Designing a minibinder against ribosomal protein L25

The starting design was a 72-residue, three-helix minibinder for which no reliable position could be predicted on its target, the 50S ribosomal protein L25 of Staphylococcus aureus. All structures and binding effects described here were computed, not measured.

Target sequence: MASLKSIIRQGKQTRSDLKQLRKSGKVPAVVYGYGTKNVSVKVDEVEFIKVIREVGRNGVIELGVGSKTIKVMVADYQFDPLKNQITHIDFLAINMSEDVLLKYQFN

Starting design: DSEEEEEEIALLKREIREAAERMQKYRDNENARNLIAAATQGLNDPDVDKRYLQLAYTQMRMFLEEAEEAEQ

Folding the sequences together gives this model.
């Protein structure tokens, strides 16, 4: 299991804001299933690639979100072949307890 | 419009339940357990985002395809 740091993206983001973010070597991402709403973050592209090479496409990642760490899987990512860049990542949060898995999964 | 989305969510939840049942035999695998737990969270959340369900289902299908091929 590998770790990846992220920074929460607060507020409304324009296309220009996201383009600048990518120019700085970051990838905008969304974490689905963390709390009551989806969380927008940004991660370092080089570090993301290293993590995927280490754990594989289906591996579990410990994602740092603010001062907390959550377990996620990469559900999808977008790649721009012209710029040779990852342009967006979707993370799926998987912090559910084993009790939910064993006891209440059919509800 | 919203009626169509409710129907799509219901179909997704049904597909997820079926996939989770197929995944039960792999519950010794940590990734399988974590994915089932995430999907179950979505099944039990009446306010769940459709995209959460779509992403979870896609991951479940990918897991099952890999796991079932490895048994061959």
């Amino acid at each position: 299991m590998a770790s990846l740091k992220s920074i929460i993206r607060q507020g409304k983001q324009t296309r220009s804001d996201l383009k600048q973010l990518r120019k700085s070597g970051k990838v905008p991402a969304v974490v689905y299933g963390y709390g009551t709403k989806n969380v927008s973050v940004k991660v370092d592209e080089v570090e993301f690639i290293k993590v995927i090479r280490e754990v594989g496409r289906n591996g579990v990642i410990e994602l740092g979100v603010g001062s907390k760490t959550i377990k996620v899987m990469v559900a999808d990512y977008q790649f721009d072949p012209l710029k040779n860049q990852i342009t967006h990542i979707d993370f799926l949060a998987i912090n559910m307890s084993e009790d939910v898995l064993l006891k209440y999964q059919f509800n | 419009d919203s009626e169509e989305e409710e129907e799509e969510i219901a179909l997704l939840k049904r597909e997820i339940r079926e996939a989770a049942e197929r995944m039960q035999k792999y519950r010794d695998n940590e990734n399988a357990r974590n994915l089932i737990a995430a999907a179950t969270q979505g099944l039990n959340d009446p306010d769940v985002d459709k995209r959460y369900l779509q992403l979870a289902y896609t991951q479940m299908r990918m897991f099952l395809e890999e796991a079932e091929e490895a048994e061959q």

Each trial altered the parent sequence, meaning the best design so far, and was compared with it. Residues belong to the binder unless assigned to the target.

Trial 1 made the substitution F63→M in helix 3, where no contacts could yet be assigned. It was predicted to be advantageous and was kept. M63 lay against target N58, perhaps because a flexible methionine fitted beside that loop more easily than a rigid ring.

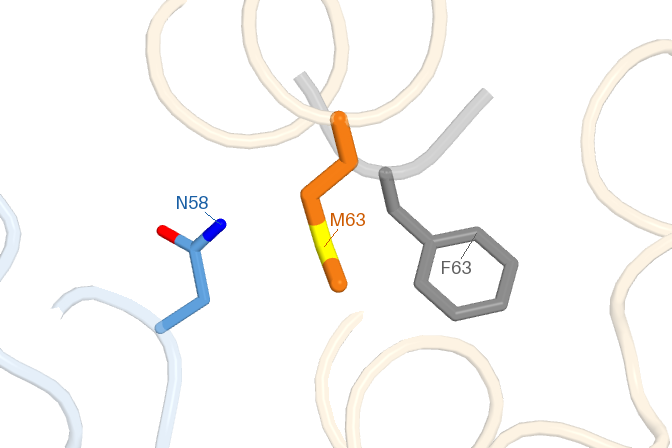
F63→M beside target N58, with the old side chain gray, the new one orange and target residues blue. Only one of the repeated predictions is pictured each time, with dashes for its possible hydrogen bonds; only those that persist from model to model count as bonds in the text.

Trial 2 combined D45→T, at a loop position without lasting target contact, with Q59→K in helix 3, where glutamine hydrogen-bonded to target N58 and touched target M73. The pair was expected to enhance affinity greatly and entered the parent sequence. K59 kept the bond to target N58 and added bonds to the backbone of target R57 and V74, while E66 gained a salt bridge to target R57. Lysine's long reach and amino group suit backbone carbonyls, although T45, still without steady contact, may also have contributed.

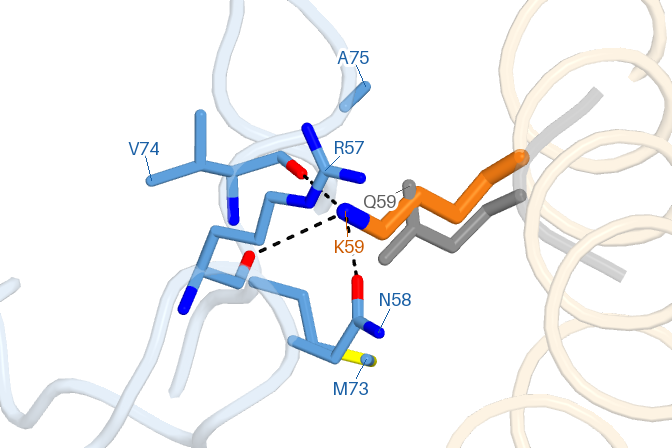
Q59→K with target R57, N58, M73, V74 and A75.

Trial 3 paired G42→K in helix 2 with D49→R in the following loop. G42 had no steady partner, whereas D49 hydrogen-bonded to target N38. The variant was strongly disfavored by the calculation and was discarded. It had no dependable pose; either long, positive side chain may have crowded the interface.

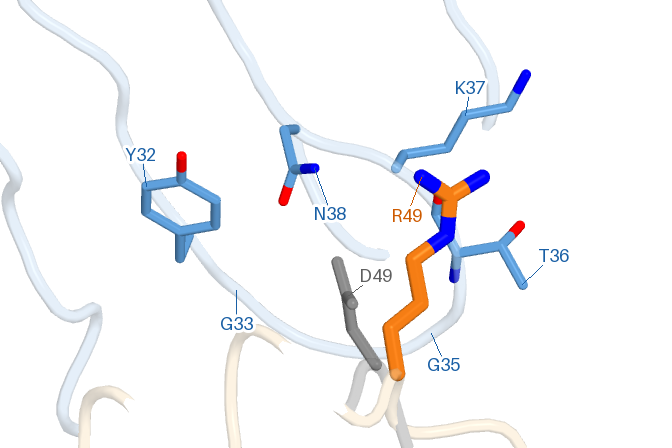
D49→R overlaid on the parent's pose, near target G33, G35 and N38.

Trial 4 introduced R51→N and Y52→F in helix 3. Both original residues rested on target Y32, and Y52 also touched target G33 and L92 and hydrogen-bonded to the backbone of target A93. This design was expected to be a much weaker binder and was dropped. It could not be placed reliably. Phenylalanine lacks tyrosine's hydroxyl and asparagine lacks arginine's reach, so either loss could have been responsible.

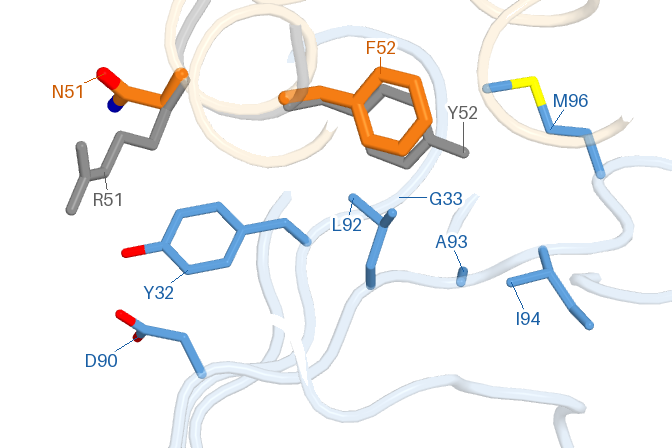
R51→N and Y52→F overlaid on the parent's pose, near target Y32, L92 and A93.

Trial 5 tested A38→E in helix 2 and E66→R in helix 3. A38 touched target I94, while E66 formed the salt bridge with target R57 and a hydrogen bond to target N58. The pair was predicted to be severely damaging and was rejected. No clear binding mode remained, plausibly because one substitution put charge against a hydrophobic residue and the other set arginine against arginine.

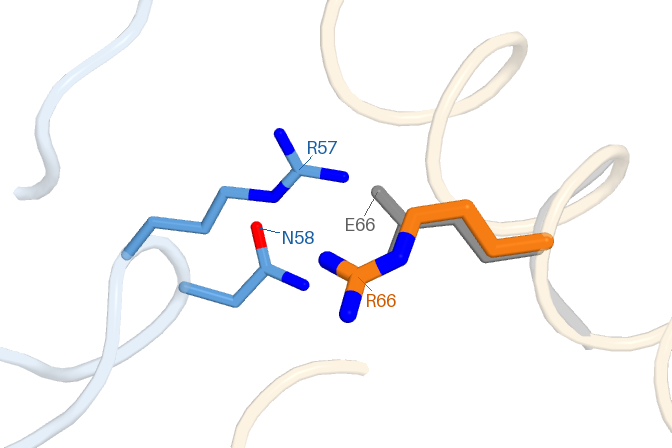
E66→R overlaid on the parent's pose, beside target R57 and N58.

Trial 6 combined N31→Y and N34→M in helix 2 with K59→G. N31 hydrogen-bonded to the backbone of target N58, N34 touched target V60 and I94, and K59 bonded to target R57, N58 and V74. The variant underperformed badly in silico and was set aside. Its pose shifted: Y31 and M34 both reached target M73, but the hydrogen bonds at 31 and 59 vanished. Extra hydrophobic contact apparently could not compensate, and glycine may also have destabilized helix 3.

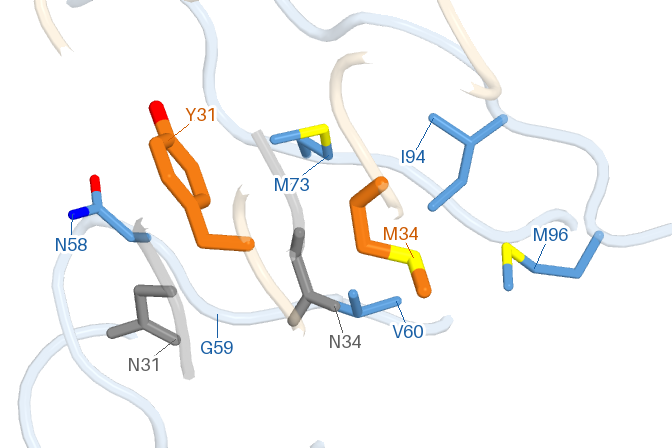
N31→Y and N34→M with target N58, V60, M73, I94 and M96.

Trial 7 brought together N31→Q, Y52→F and K59→Y, replacing residues that bonded to the target backbone at N58, at A93, and at R57 and V74, respectively. It was expected to reduce affinity sharply, and the parent sequence stood. The pose became uncertain. Altered backbone bonding was a plausible cause, though no single substitution could be blamed.

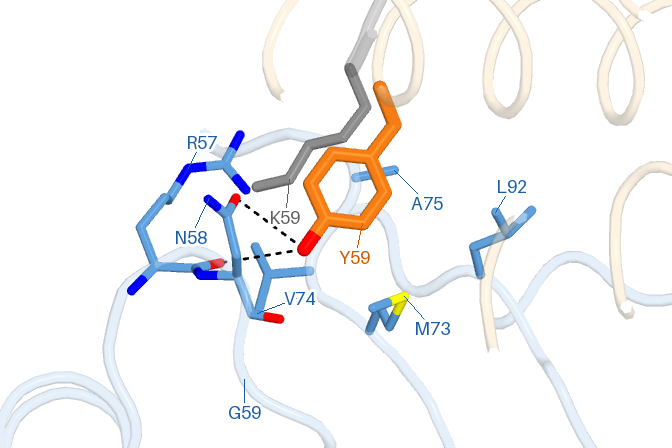
K59→Y with target R57, N58, M73 and V74.

Trial 8 made only D49→L, replacing the loop residue that bonded to target N38. The calculation disfavored it heavily, and it was not retained. No reliable pose survived. Leucine's side chain cannot form hydrogen bonds, which suggested that this site needed a polar group.

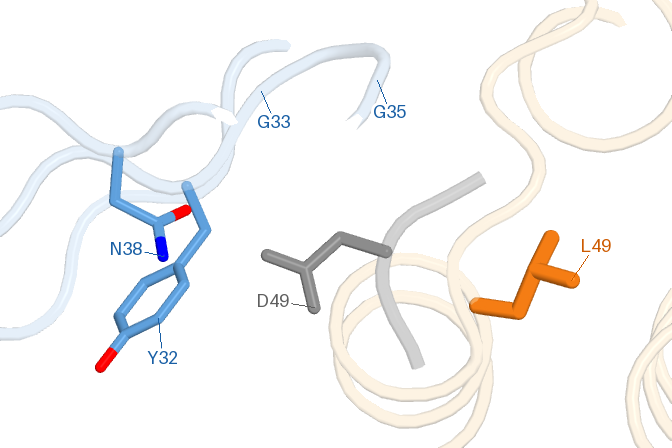
D49→L overlaid on the parent's pose, near target Y32, G33, G35 and N38.

Trial 9 placed L35→A and Q41→V in helix 2. L35 lay against target M73, while Q41 hydrogen-bonded to target Y34 and touched target M96. The pair was predicted to be highly damaging and was abandoned. The binder lacked a definite position, possibly because the shorter side chains no longer reached their partners.

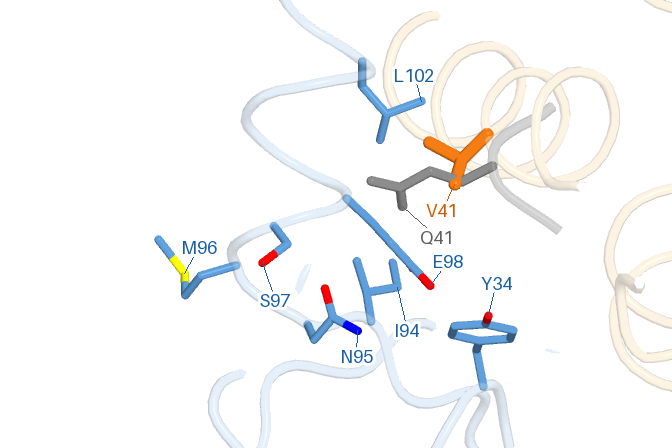
Q41→V with target Y34, I94 and M96.

Trial 10 combined N34→I, D49→N and M62→R. N34 touched target V60 and I94, D49 bonded to target N38, and M62 in helix 3 had no lasting contact. This variant outperformed the parent sequence in silico and replaced it. I34 extended the hydrophobic contact to target M73. N49 kept the bond to target N38 and added bonds to the backbone of target Y34 and G35. R62 formed a salt bridge with target D76 and bonded to the backbone of target A75. Each new residue suited its surroundings, so credit could not be apportioned.

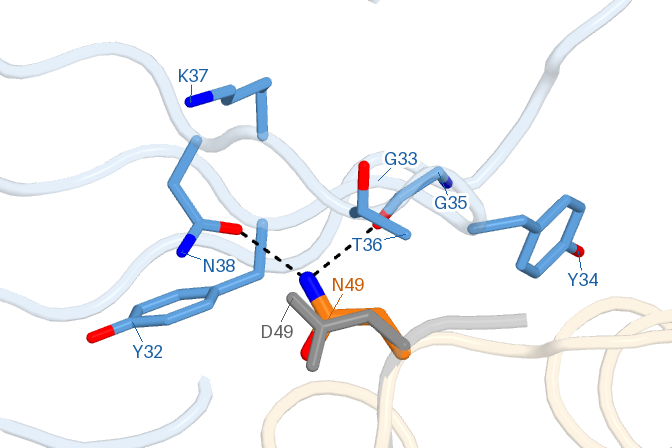
D49→N with target Y34, G35 and N38.

Trial 11 tested N44→D at a helix 2 position with no steady target partner. It was predicted to be tolerated, with essentially no change, and was not adopted. D44 likewise made no lasting contact, which probably explained why the added charge mattered so little.

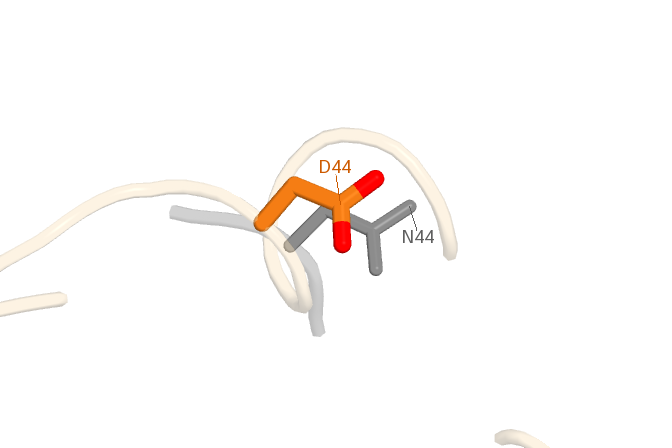
N44→D, with no target residue close enough to be drawn.

Trial 12 made A37→V, also at a helix 2 position lacking steady contact. The calculation found little difference, so alanine stayed. Valine found no lasting partner either, and its extra bulk seemed to have room.

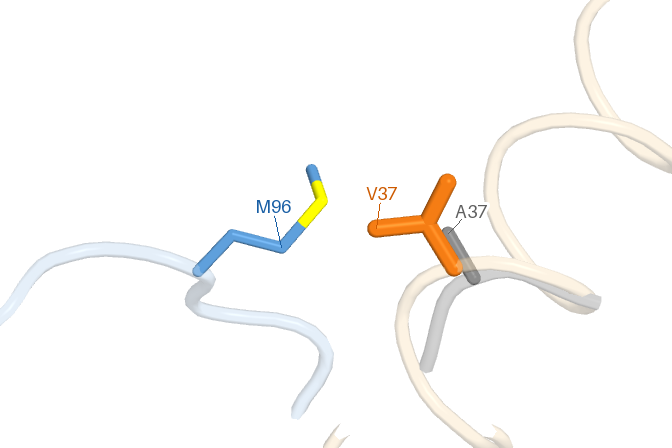
A37→V near target M96.

Trial 13 introduced A38→N, T40→F and G42→A in helix 2. A38 touched target I94 and bonded through its backbone to target Y34, T40 had no steady contact, and G42 only grazed target Y34. The result was expected to be a stronger binder and became the parent sequence. N38 hydrogen-bonded to target Y34 and the backbone of target N95, and A42 rested on target Y34. F40 lay against target Y104 and N107, while A37 now met target L101 and Y104. Together the substitutions appeared to extend the interface onto the target's C-terminal region.

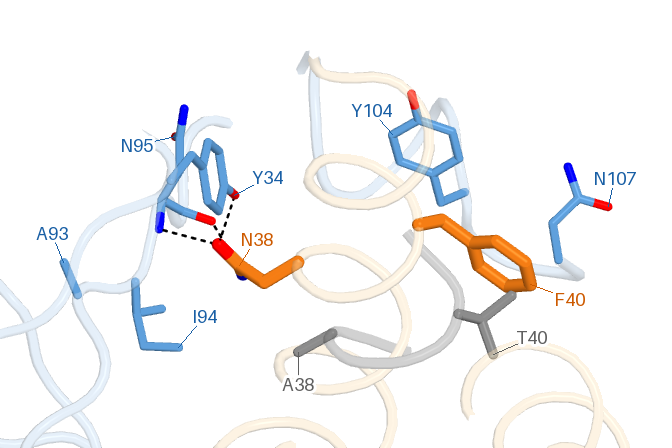
A38→N and T40→F with target Y34, I94, N95, Y104 and N107.

Trial 14 made Q24→D in helix 1, where glutamine hydrogen-bonded to the backbone of target N107. It was expected to reduce affinity and was rejected. D24 bonded to target Y104 instead, while Q41 lost its bond to that tyrosine and F40 lost contact with target N107. The shorter, charged side chain seemed to rearrange this edge unfavorably, despite new contacts from R33.

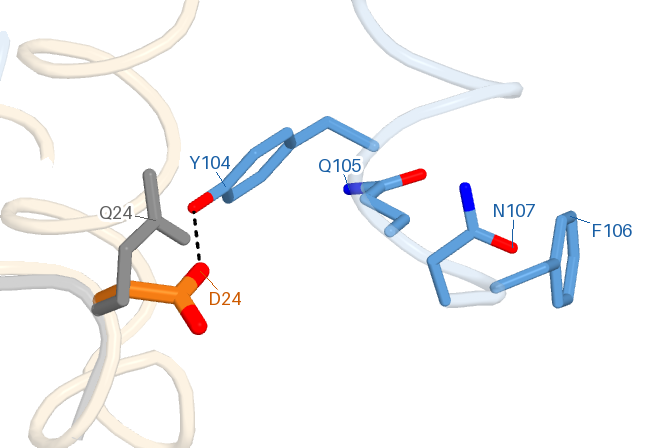
Q24→D with target Y104, Q105, F106 and N107.

Trial 15 applied N38→A alone, removing the side chain that touched target I94 and bonded to target Y34 and N95. The reversion underperformed in silico, so asparagine remained. A38 still touched target I94 and made a backbone bond to target Y34, but the link to target N95 disappeared, as did A37's contacts with target L101 and Y104. This isolated a contribution from the binder's N38, whose amide probably helped seat helix 2.

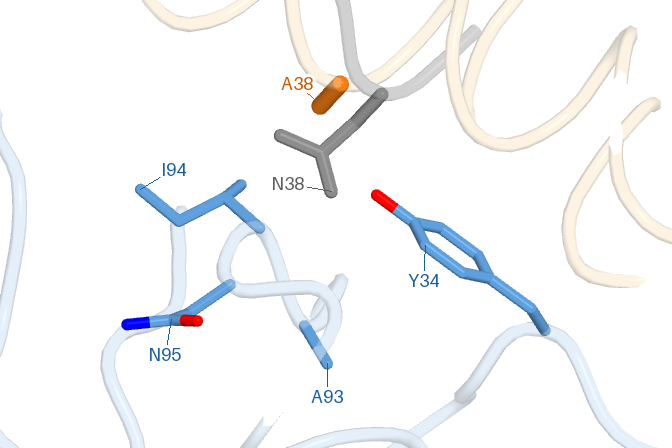
N38→A with target Y34, I94 and N95.

Trial 16 paired D47→K in the loop with R51→M. D47 only brushed target Y34 and T36, while R51 lay on target Y32. The pair was predicted to be very damaging and was discarded. It yielded no trustworthy pose. R51 had now been replaced in two disfavored variants, hinting that it mattered, but the charge reversal at 47 could also have been responsible.

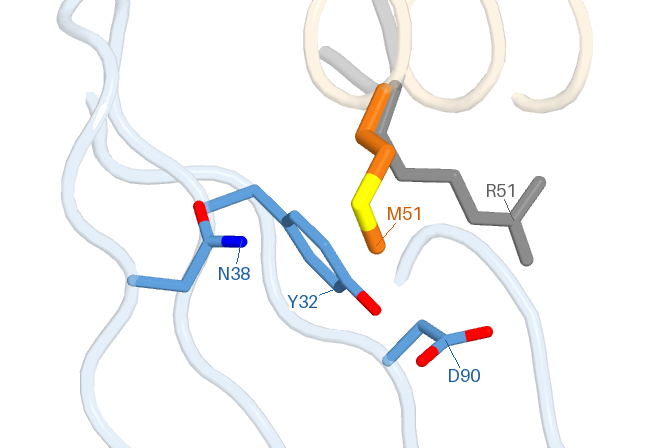
R51→M overlaid on the parent's pose, near target Y32, N38 and D90.

Trial 17 made L35→F, I36→Q and A37→S in helix 2. L35 contacted target M73, I36 grazed target N107, and A37 touched target L101 and Y104. The variant was expected to bind far more weakly and was not kept. Its placement was unresolved, perhaps because the ring crowded target M73 or the polar replacements weakened hydrophobic packing.

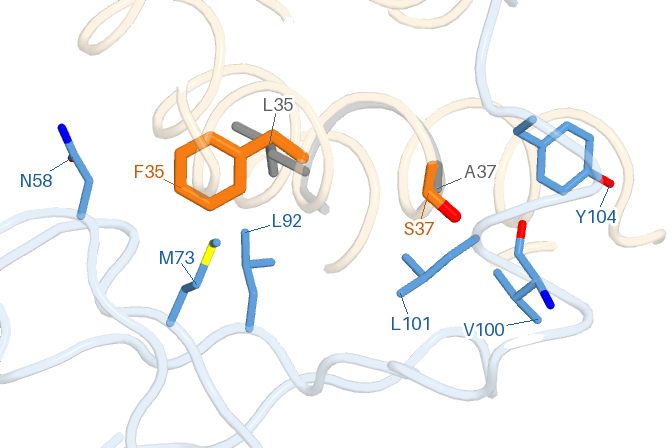
L35→F and A37→S overlaid on the parent's pose, near target M73, L101 and Y104.

The best design overall came from trial 13. It carried N34→I, A38→N, T40→F, G42→A, D45→T, D49→N, Q59→K, M62→R and F63→M, had a confidently modelled interface, and was predicted to bind far better than the start.

Final design: DSEEEEEEIALLKREIREAAERMQKYRDNENARILIANAFQALNTPDVNKRYLQLAYTKMRRMLEEAEEAEQ

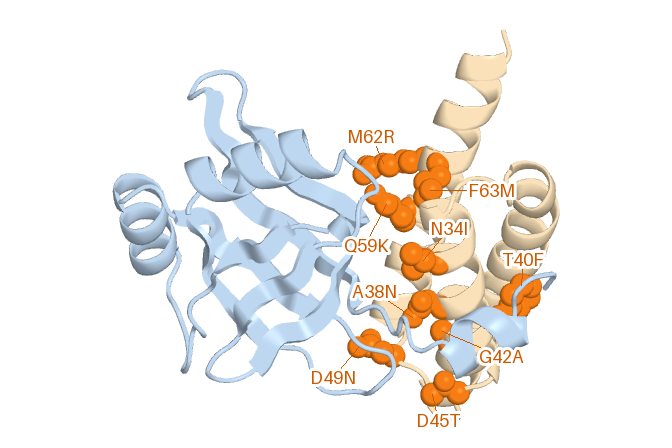
The final complex, with the target pale blue, the binder pale orange and side chains that differ from the start as orange spheres.

For this target, the predictions favored hydrophobic packing bordered by hydrogen bonds, many of them to the target's backbone. On helix 2, the favored design set aliphatic I34 and L35 against target M73, with I34 also reaching target I94 and M96. Small A37, aromatic F40 and Q41 met target Y104, and A42 met target Y34. Amides supplied the polar links: Q24 to target N107, N31 to target N58, N38 to target Y34 and N95, and N49 to the target's G33–G35 backbone and N38.

On helix 3, the predictions favored R51 and Y52 against target Y32, with Y52 also bonding to target A93 and L55 covering target L92. They favored lysine at 59 for the backbone of target R57 and V74, arginine at 62 opposite target D76, and flexible M63 and acidic E66 beside target N58.

Single substitutions argued against leucine at 49, aspartate at 24 and alanine at 38. Evidence from combined substitutions, and so less certain, argued against replacing L35, Q41, R51, Y52 or K59, placing arginine at 49, or reversing the charge at 47 or 66. Modest changes at 37 and 44, made while those positions lacked steady contact, brought no predicted gain.